Designing a minibinder for an Aquirufa nitroreductase domain-containing protein

The target is a nitroreductase domain-containing protein from Aquirufa: MAKIRNLLFEPCIADVSYDFLEQSKLYCFQAKEYSERLNAVMSSDYFMRNISQHSIELGFCEEYDLLTTDHLPPLAQALNELNQLRNSQRNFNQENKISLEDLSHFLHLSYSITQRFDPAILIPPRRNIPSGGGLYPIDIYVINQHIHELPQGVFIYDIFTNKLKLIRKFKDSDELNKALNKTLFAQQKNDIDYTRASAFMVLGAELERSCFKYLDRGIRWAILEAGEIVQAMYLASASLEVGCCAIGGFNDEALAQLIDYQNPSQITLLALAIGK

The starting binder is: RLLDLDGDGEVTDEDLDRVLSDRFLFRAFMQARKVVGRFGETKLDVLRRFARAIAEAGPESYAELVAVLRERFPELFEDPRFRDLAEFYAEEVG

The two are predicted to dock like this:
Amino acid sequence: MAKIRNLLFEPCIADVSYDFLEQSKLYCFQAKEYSERLNAVMSSDYFMRNISQHSIELGFCEEYDLLTTDHLPPLAQALNELNQLRNSQRNFNQENKISLEDLSHFLHLSYSITQRFDPAILIPPRRNIPSGGGLYPIDIYVINQHIHELPQGVFIYDIFTNKLKLIRKFKDSDELNKALNKTLFAQQKNDIDYTRASAFMVLGAELERSCFKYLDRGIRWAILEAGEIVQAMYLASASLEVGCCAIGGFNDEALAQLIDYQNPSQITLLALAIGK
Amino acid sequence: RLLDLDGDGEVTDEDLDRVLSDRFLFRAFMQARKVVGRFGETKLDVLRRFARAIAEAGPESYAELVAVLRERFPELFEDPRFRDLAEFYAEEVG
Repeated sequence: MAKIRNLLFEPCIADVSYDFLEQSKLYCFQAKEYSERLNAVMSSDYFMRNISQHSIELGFCEEYDLLTTDHLPPLAQALNELNQLRNSQRNFNQENKISLEDLSHFLHLSYSITQRFDPAILIPPRRNIPSGGGLYPIDIYVINQHIHELPQGVFIYDIFTNKLKLIRKFKDSDELNKALNKTLFAQQKNDIDYTRASAFMVLGAELERSCFKYLDRGIRWAILEAGEIVQAMYLASASLEVGCCAIGGFNDEALAQLIDYQNPSQITLLALAIGK
Repeated sequence: RLLDLDGDGEVTDEDLDRVLSDRFLFRAFMQARKVVGRFGETKLDVLRRFARAIAEAGPESYAELVAVLRERFPELFEDPRFRDLAEFYAEEVG
């Protein structure tokens, strides 16, 4: 009754917004078409010249030099160094894998509670990532491939208890490899050798968690939060000497099924490989 | 058991809610609104007609559901995105 009422009379998410979400998915039949479009764009000398001129065109303006960064305080200098180290690592070590301890530190640095809810003064909990309205529509899932302390499976990161909860256990490596092959698009040539990655982070959104308050604007908050988390993950990986690479090329429905998303308001936004 | 008729042979509110809560049924329903909707039908009218057709056939798996949709609502499959999605659900989700 509540969902029928919400969909028909007071929908959190408009039909046109669901249509947009569906249009943004990648399907297997589209992989060739998108590759051909990319190749056509990258092969055009005219277009490539015009892309290289993307800047704000300004007339005469007063200019003010920014000062050097030679005198940063210690924490700012550390952040500056992490920014220089941040990089996408697409080639992972075949023998050396991250440990459960590495994963634990990575998750803590990327997405953790920094202030607990205080019922006495109704202060909502805070995390290291800002979220519109403090609603936190993003959940992090972990697909373990090669971290030996964990079974090969799919976990949800329970930020409140600091635990990984096993959602799905793969029978063997063949089942896992089959699932990954259906999910991660092979057309990412010269990119990630995903078979060597230790694990994958999946950023999934429960849109109703934000949209009940913000309606369609809550979708914007979910997308922004996912990007903030990915940046935090890149900085965490740099600080831990763990490699990572964001993955945008995947079959959205296959990934949703892999993390057991059942409802239409549950969407997969990004994945990220981690390893050594 | 995806959808069931009640003792009167009518779809229940629970069945309608299941169509709106299951990501594949919801996607199929959204497509049906675009391609099999009739002039003057409300969203609820289409939802009831869609759910009834499925419940009458009684599919117990996504493979059976896709077969029912292909028989009862062939227009859904004119969209290559929906064909890809339906094939995925029939073959991989089951």

All structures here are predictions, and every effect on binding is computed from them rather than measured.

What happens when the binder takes F88I in helix 6?

Result: The candidate ranks worse than the start, which remains the working design. F88 lies against target E253, A254 and Q257, whereas isoleucine reaches only Q257. Binder Y89 also loses its hydrogen bonds, although binder E91 gains a salt bridge to target K182. The broad ring probably covers this surface better than a short, branched chain.

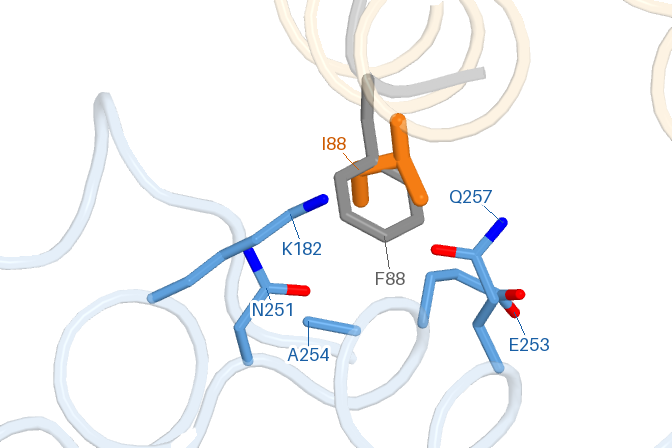
F88I is shown with target E253, A254 and Q257, with the old side chain gray, the new one orange and target residues blue. In every panel, a dashed line is a polar contact in that particular model; a bond that most other predictions lack is treated as absent in the text.

How does the binder fare with F26K in helix 2, K43A in helix 3 and R81A in helix 6?

Result: It ranks far worse. Originally, F26 meets target Y18 and P264, K43 touches target L7 and L8 and pairs with D15, and R81 contacts target Q23, Y27 and F29. The candidate cannot be placed reliably on the target, so its contacts are unknown and no single mutation can be blamed.

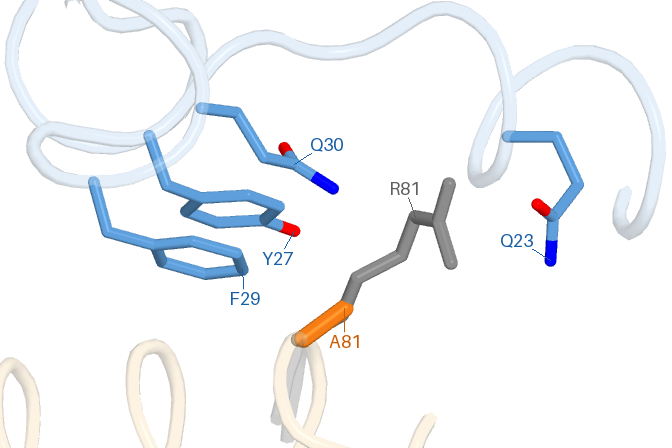
R81A is shown with target Q23, Y27 and F29.

What about K34R in helix 2, with D84Y and L85F in helix 6?

Result: The modelled interaction gets weaker. R34 preserves the salt bridge to target D19, and F85 touches target Y27 as well as E253. Y84 keeps target F29 but gives up the aspartate's contact with Y27 and its hydrogen bond to the C28 backbone. That loss is a plausible cause, though it is not tested separately.

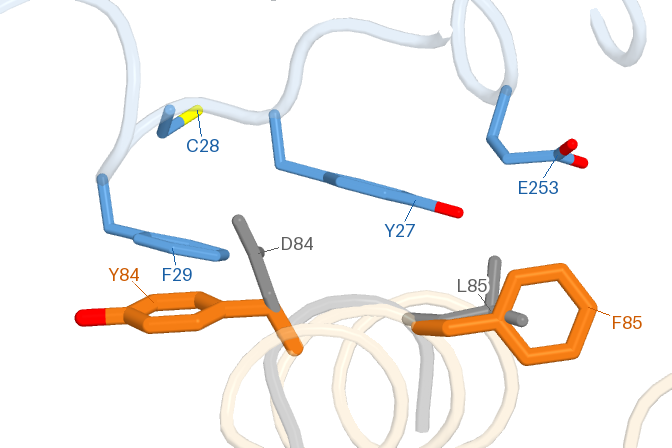
D84Y and L85F appear with target Y27, C28, F29 and E253.

What does L20V do in helix 1?

Result: The ranking is about the same, and leucine stays. The smaller valine rests against target I4 instead of L7, while binder D17 loses touch with target K3. One hydrophobic contact seems to substitute for another.

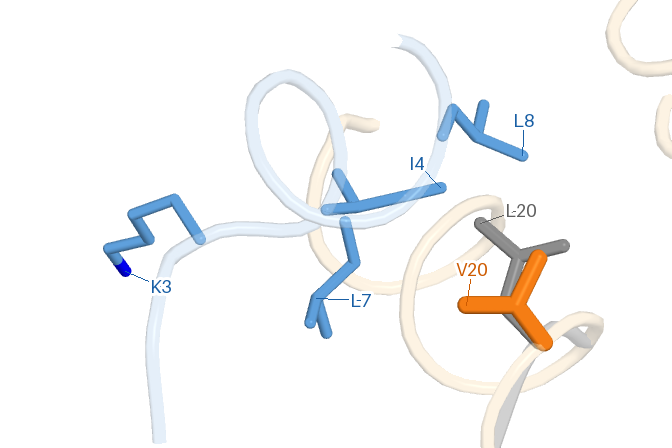
L20V is shown with target K3, I4, L7 and L8.

How does L44D in helix 3 affect the design?

Result: The modelled interaction hardly changes, and the mutation is set aside. Aspartate loses the leucine's contact with target L8, and binder helix 1 loses contacts with target K3, I4 and L7. This suggests that these contacts near the target's N-terminus contribute little at this stage.

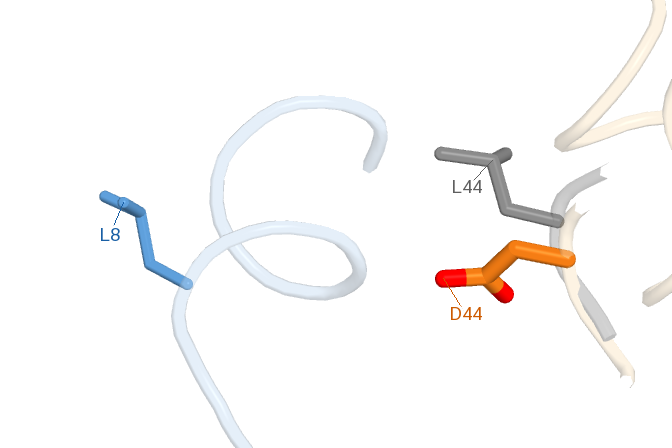
L44D appears with target L8.

What follows from D84E in helix 6?

Result: The candidate ranks better and becomes the working design. D84 already touches target Y27 and F29 and hydrogen-bonds to the C28 backbone. Glutamate keeps all this, fits against C28 and adds a hydrogen bond to the F29 backbone. Binder Y89 also settles against target E253. The extra methylene probably lets the same negative charge reach the loop's backbone NH groups more easily.

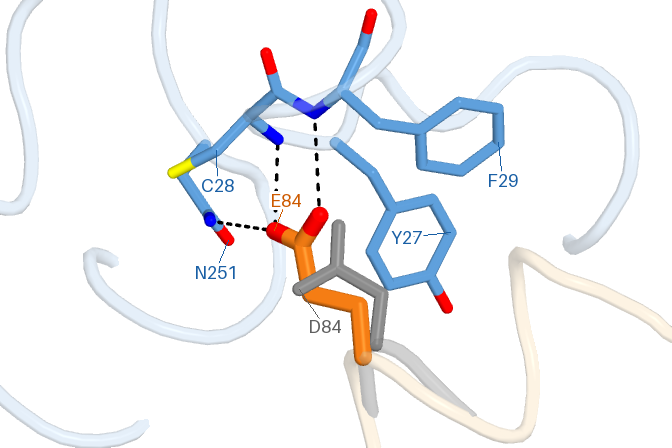
D84E is shown with target Y27, C28 and F29.

What if D17E in helix 1 joins V36I in helix 2 and E71R in helix 4?

Result: The candidate ranks about level with the working design and is not kept. D17 only grazes target N6, and E17 only brushes target K3, I4 and R5. Binder positions 36 and 71 make no lasting contact before or after, which fits the unchanged outcome.

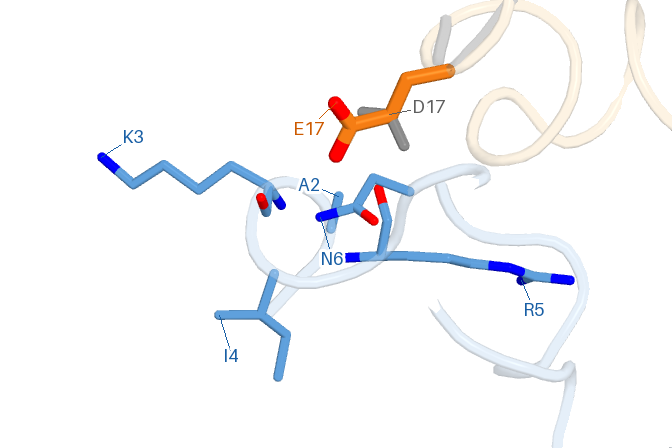
D17E appears with target K3, I4, R5 and N6.

How do D17L, K43H and, in helix 6, V93A perform together?

Result: The design ranks worse. L17 gains contact with target K3 and I4, but H43 loses the lysine's salt bridge to target D15 and its contact with L7. Alanine also lacks the valine's contact with target Q257, and nearby binder residues change partners. Histidine is shorter than lysine and usually neutral, so the lost charge pair may matter, but the effects cannot be separated.

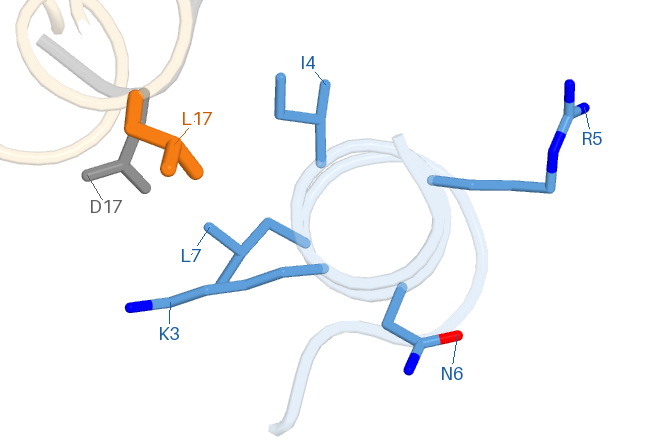
D17L is shown with target K3, I4 and N6.

What does D17Y do alone?

Result: The modelled interaction stays much the same, so aspartate remains. Tyrosine finds no consistent partner, and binder Y89 no longer lies against target E253. With only a glancing contact at target N6, D17 apparently has little to lose.

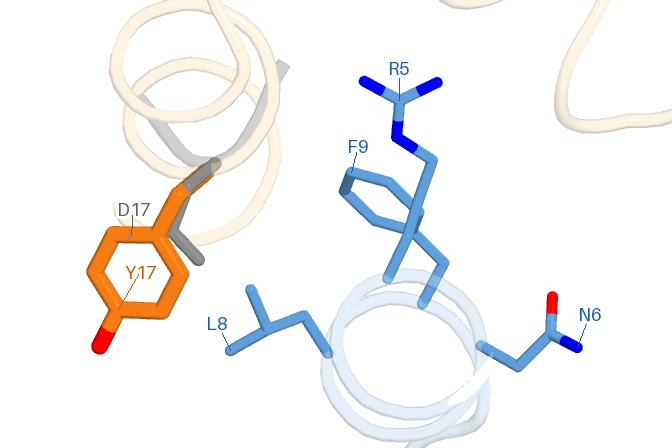
D17Y appears with target R5, N6, L8 and F9.

What comes of the loop mutation D22N, with R81I and Y89F in helix 6?

Result: The modelled interaction gets much weaker. Binder position 22 skims target Q262 and P264 either way. I81 keeps target Y27 and F29 but misses Q23. F89, lacking the tyrosine hydroxyl, loses the hydrogen bond to target E253 and retains only faint contact. The helix 6 losses are the likelier cause, though their shares are unknown.

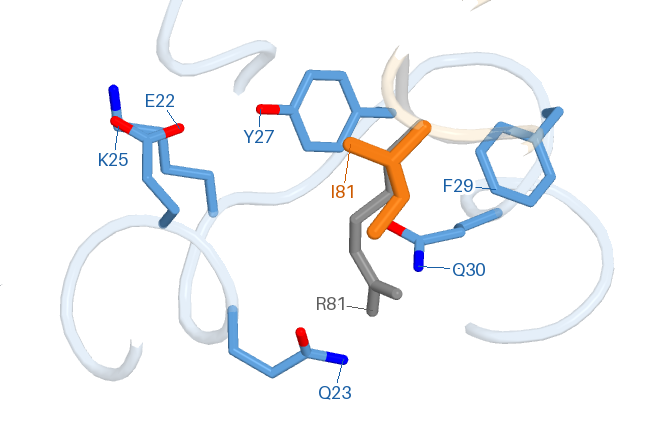
R81I is shown with target Q23, Y27 and F29.

How does D17E fare alongside Q31E in helix 2 and F39G in a loop?

Result: The modelled interaction gets stronger, and all three mutations enter the working design. E17 now lies against target K3 and I4 and forms a salt bridge with K3. Binder R27 gains a salt bridge to target D19 and a hydrogen bond to the Y18 backbone. Binder position 31, previously without a steady partner, puts a potentially repulsive charge near target D19, while position 39 stays out of contact. The new charge pairs may explain the gain, but D17E brought none in its earlier combination and cannot take the credit alone.

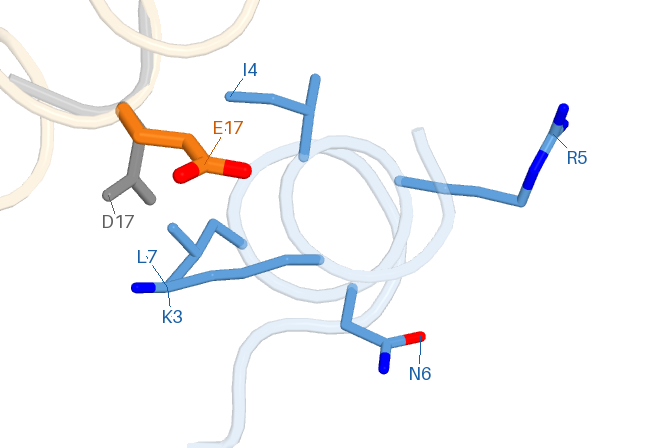
D17E appears with target K3, I4, N6 and L7.

What happens with L16M, R27K and L47V, in helices 1, 2 and 3?

Result: This candidate ranks worse. K27 only grazes target E22, whereas arginine forms salt bridges with D19 and E22 and bonds to the Y18 backbone. Lysine's single amino group probably cannot span that network. However, M16 also loses target I4, and V47 trades target L8 for a light touch on F9, so the cause may be shared.

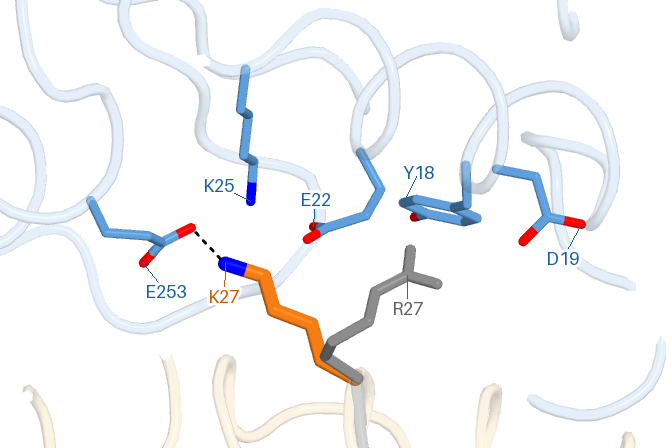
R27K is shown with target Y18, D19 and E22.

Where do E17R, L85Y and V93L leave the design?

Result: It ranks far worse. R17 loses the salt bridge to target K3, as expected when an acid becomes a base. Y85 still meets target Y27 and E253, and L93 still meets target Q257. Elsewhere, binder F88 loses target E253, and binder R27 loses its bond to target Y18. Charge reversal and added bulk in helix 6 could both contribute.

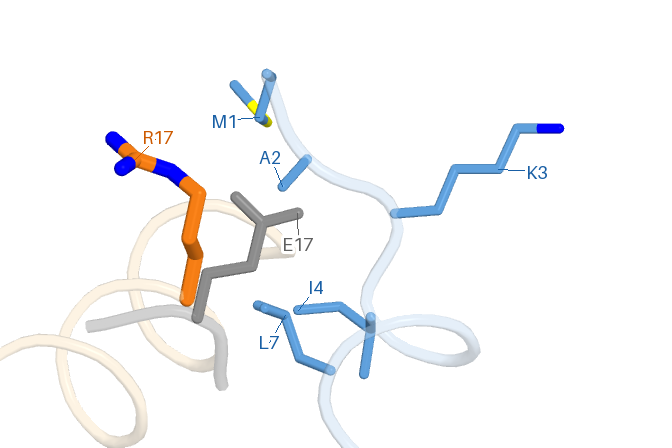
E17R appears with target M1, A2, K3 and I4.

What is the effect of F26A and R27Y in helix 2, with E92D in helix 6?

Result: The modelled interaction weakens. A26 keeps target P264 but no longer reaches Y18. Binder Y27 turns to target P264, bonding to its backbone in place of the arginine's network with Y18, D19 and E22, and binder R23 loses contact with that proline. Because D92 preserves the salt bridge to target K182, the helix 2 mutations are the more likely cause.

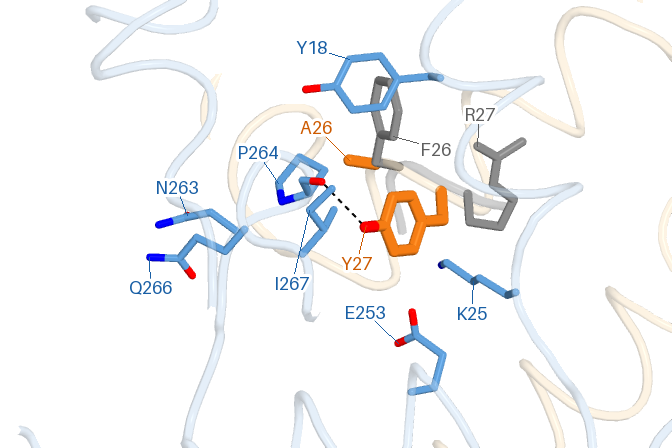
R27Y and F26A are shown with target Y18, N263 and P264.

The best design overall carries D17E, Q31E, F39G and D84E, ranks far better than the start and has a confidently predicted interface: RLLDLDGDGEVTDEDLERVLSDRFLFRAFMEARKVVGRGGETKLDVLRRFARAIAEAGPESYAELVAVLRERFPELFEDPRFRELAEFYAEEVG

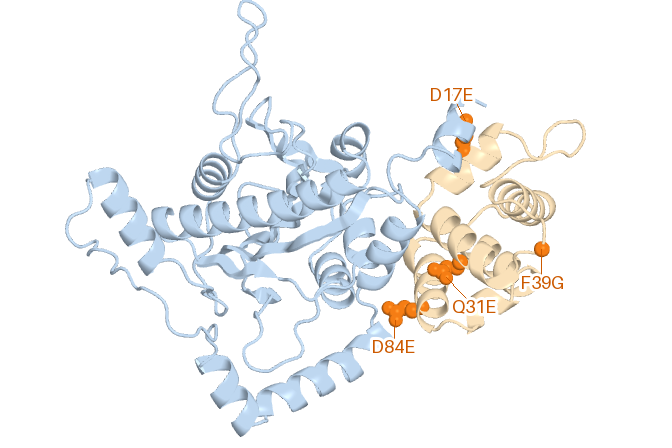
The final complex shows the target in pale blue and the binder in pale orange, with side chains that differ from the start as orange spheres.

The predictions favor a binder that engages this target mainly through helices 2 and 6. Single mutations give the clearest lessons: glutamate at binder position 84 reaches the backbone of target C28 and F29, and phenylalanine at 88 covers target E253, A254 and Q257 better than isoleucine does.

Combined mutations suggest keeping an aromatic ring at binder position 26 for target Y18, arginine at 27 for target D19 and E22, lysine at 43 for target D15, arginine at 81 for target Q23, and tyrosine at 89 for target E253. Glutamate at 17, facing target K3, is favored in the company of binder E31 and G39. Binder R23 and R33 form salt bridges too, but their importance is untested.

The predictions disfavor combinations that strip basic side chains from opposite the target's acidic helix, remove the hydrogen bonds of binder positions 84 or 89, or pair a positive charge at 17 with bulkier residues at 85 and 93. Binder positions 20 and 44 appear more forgiving.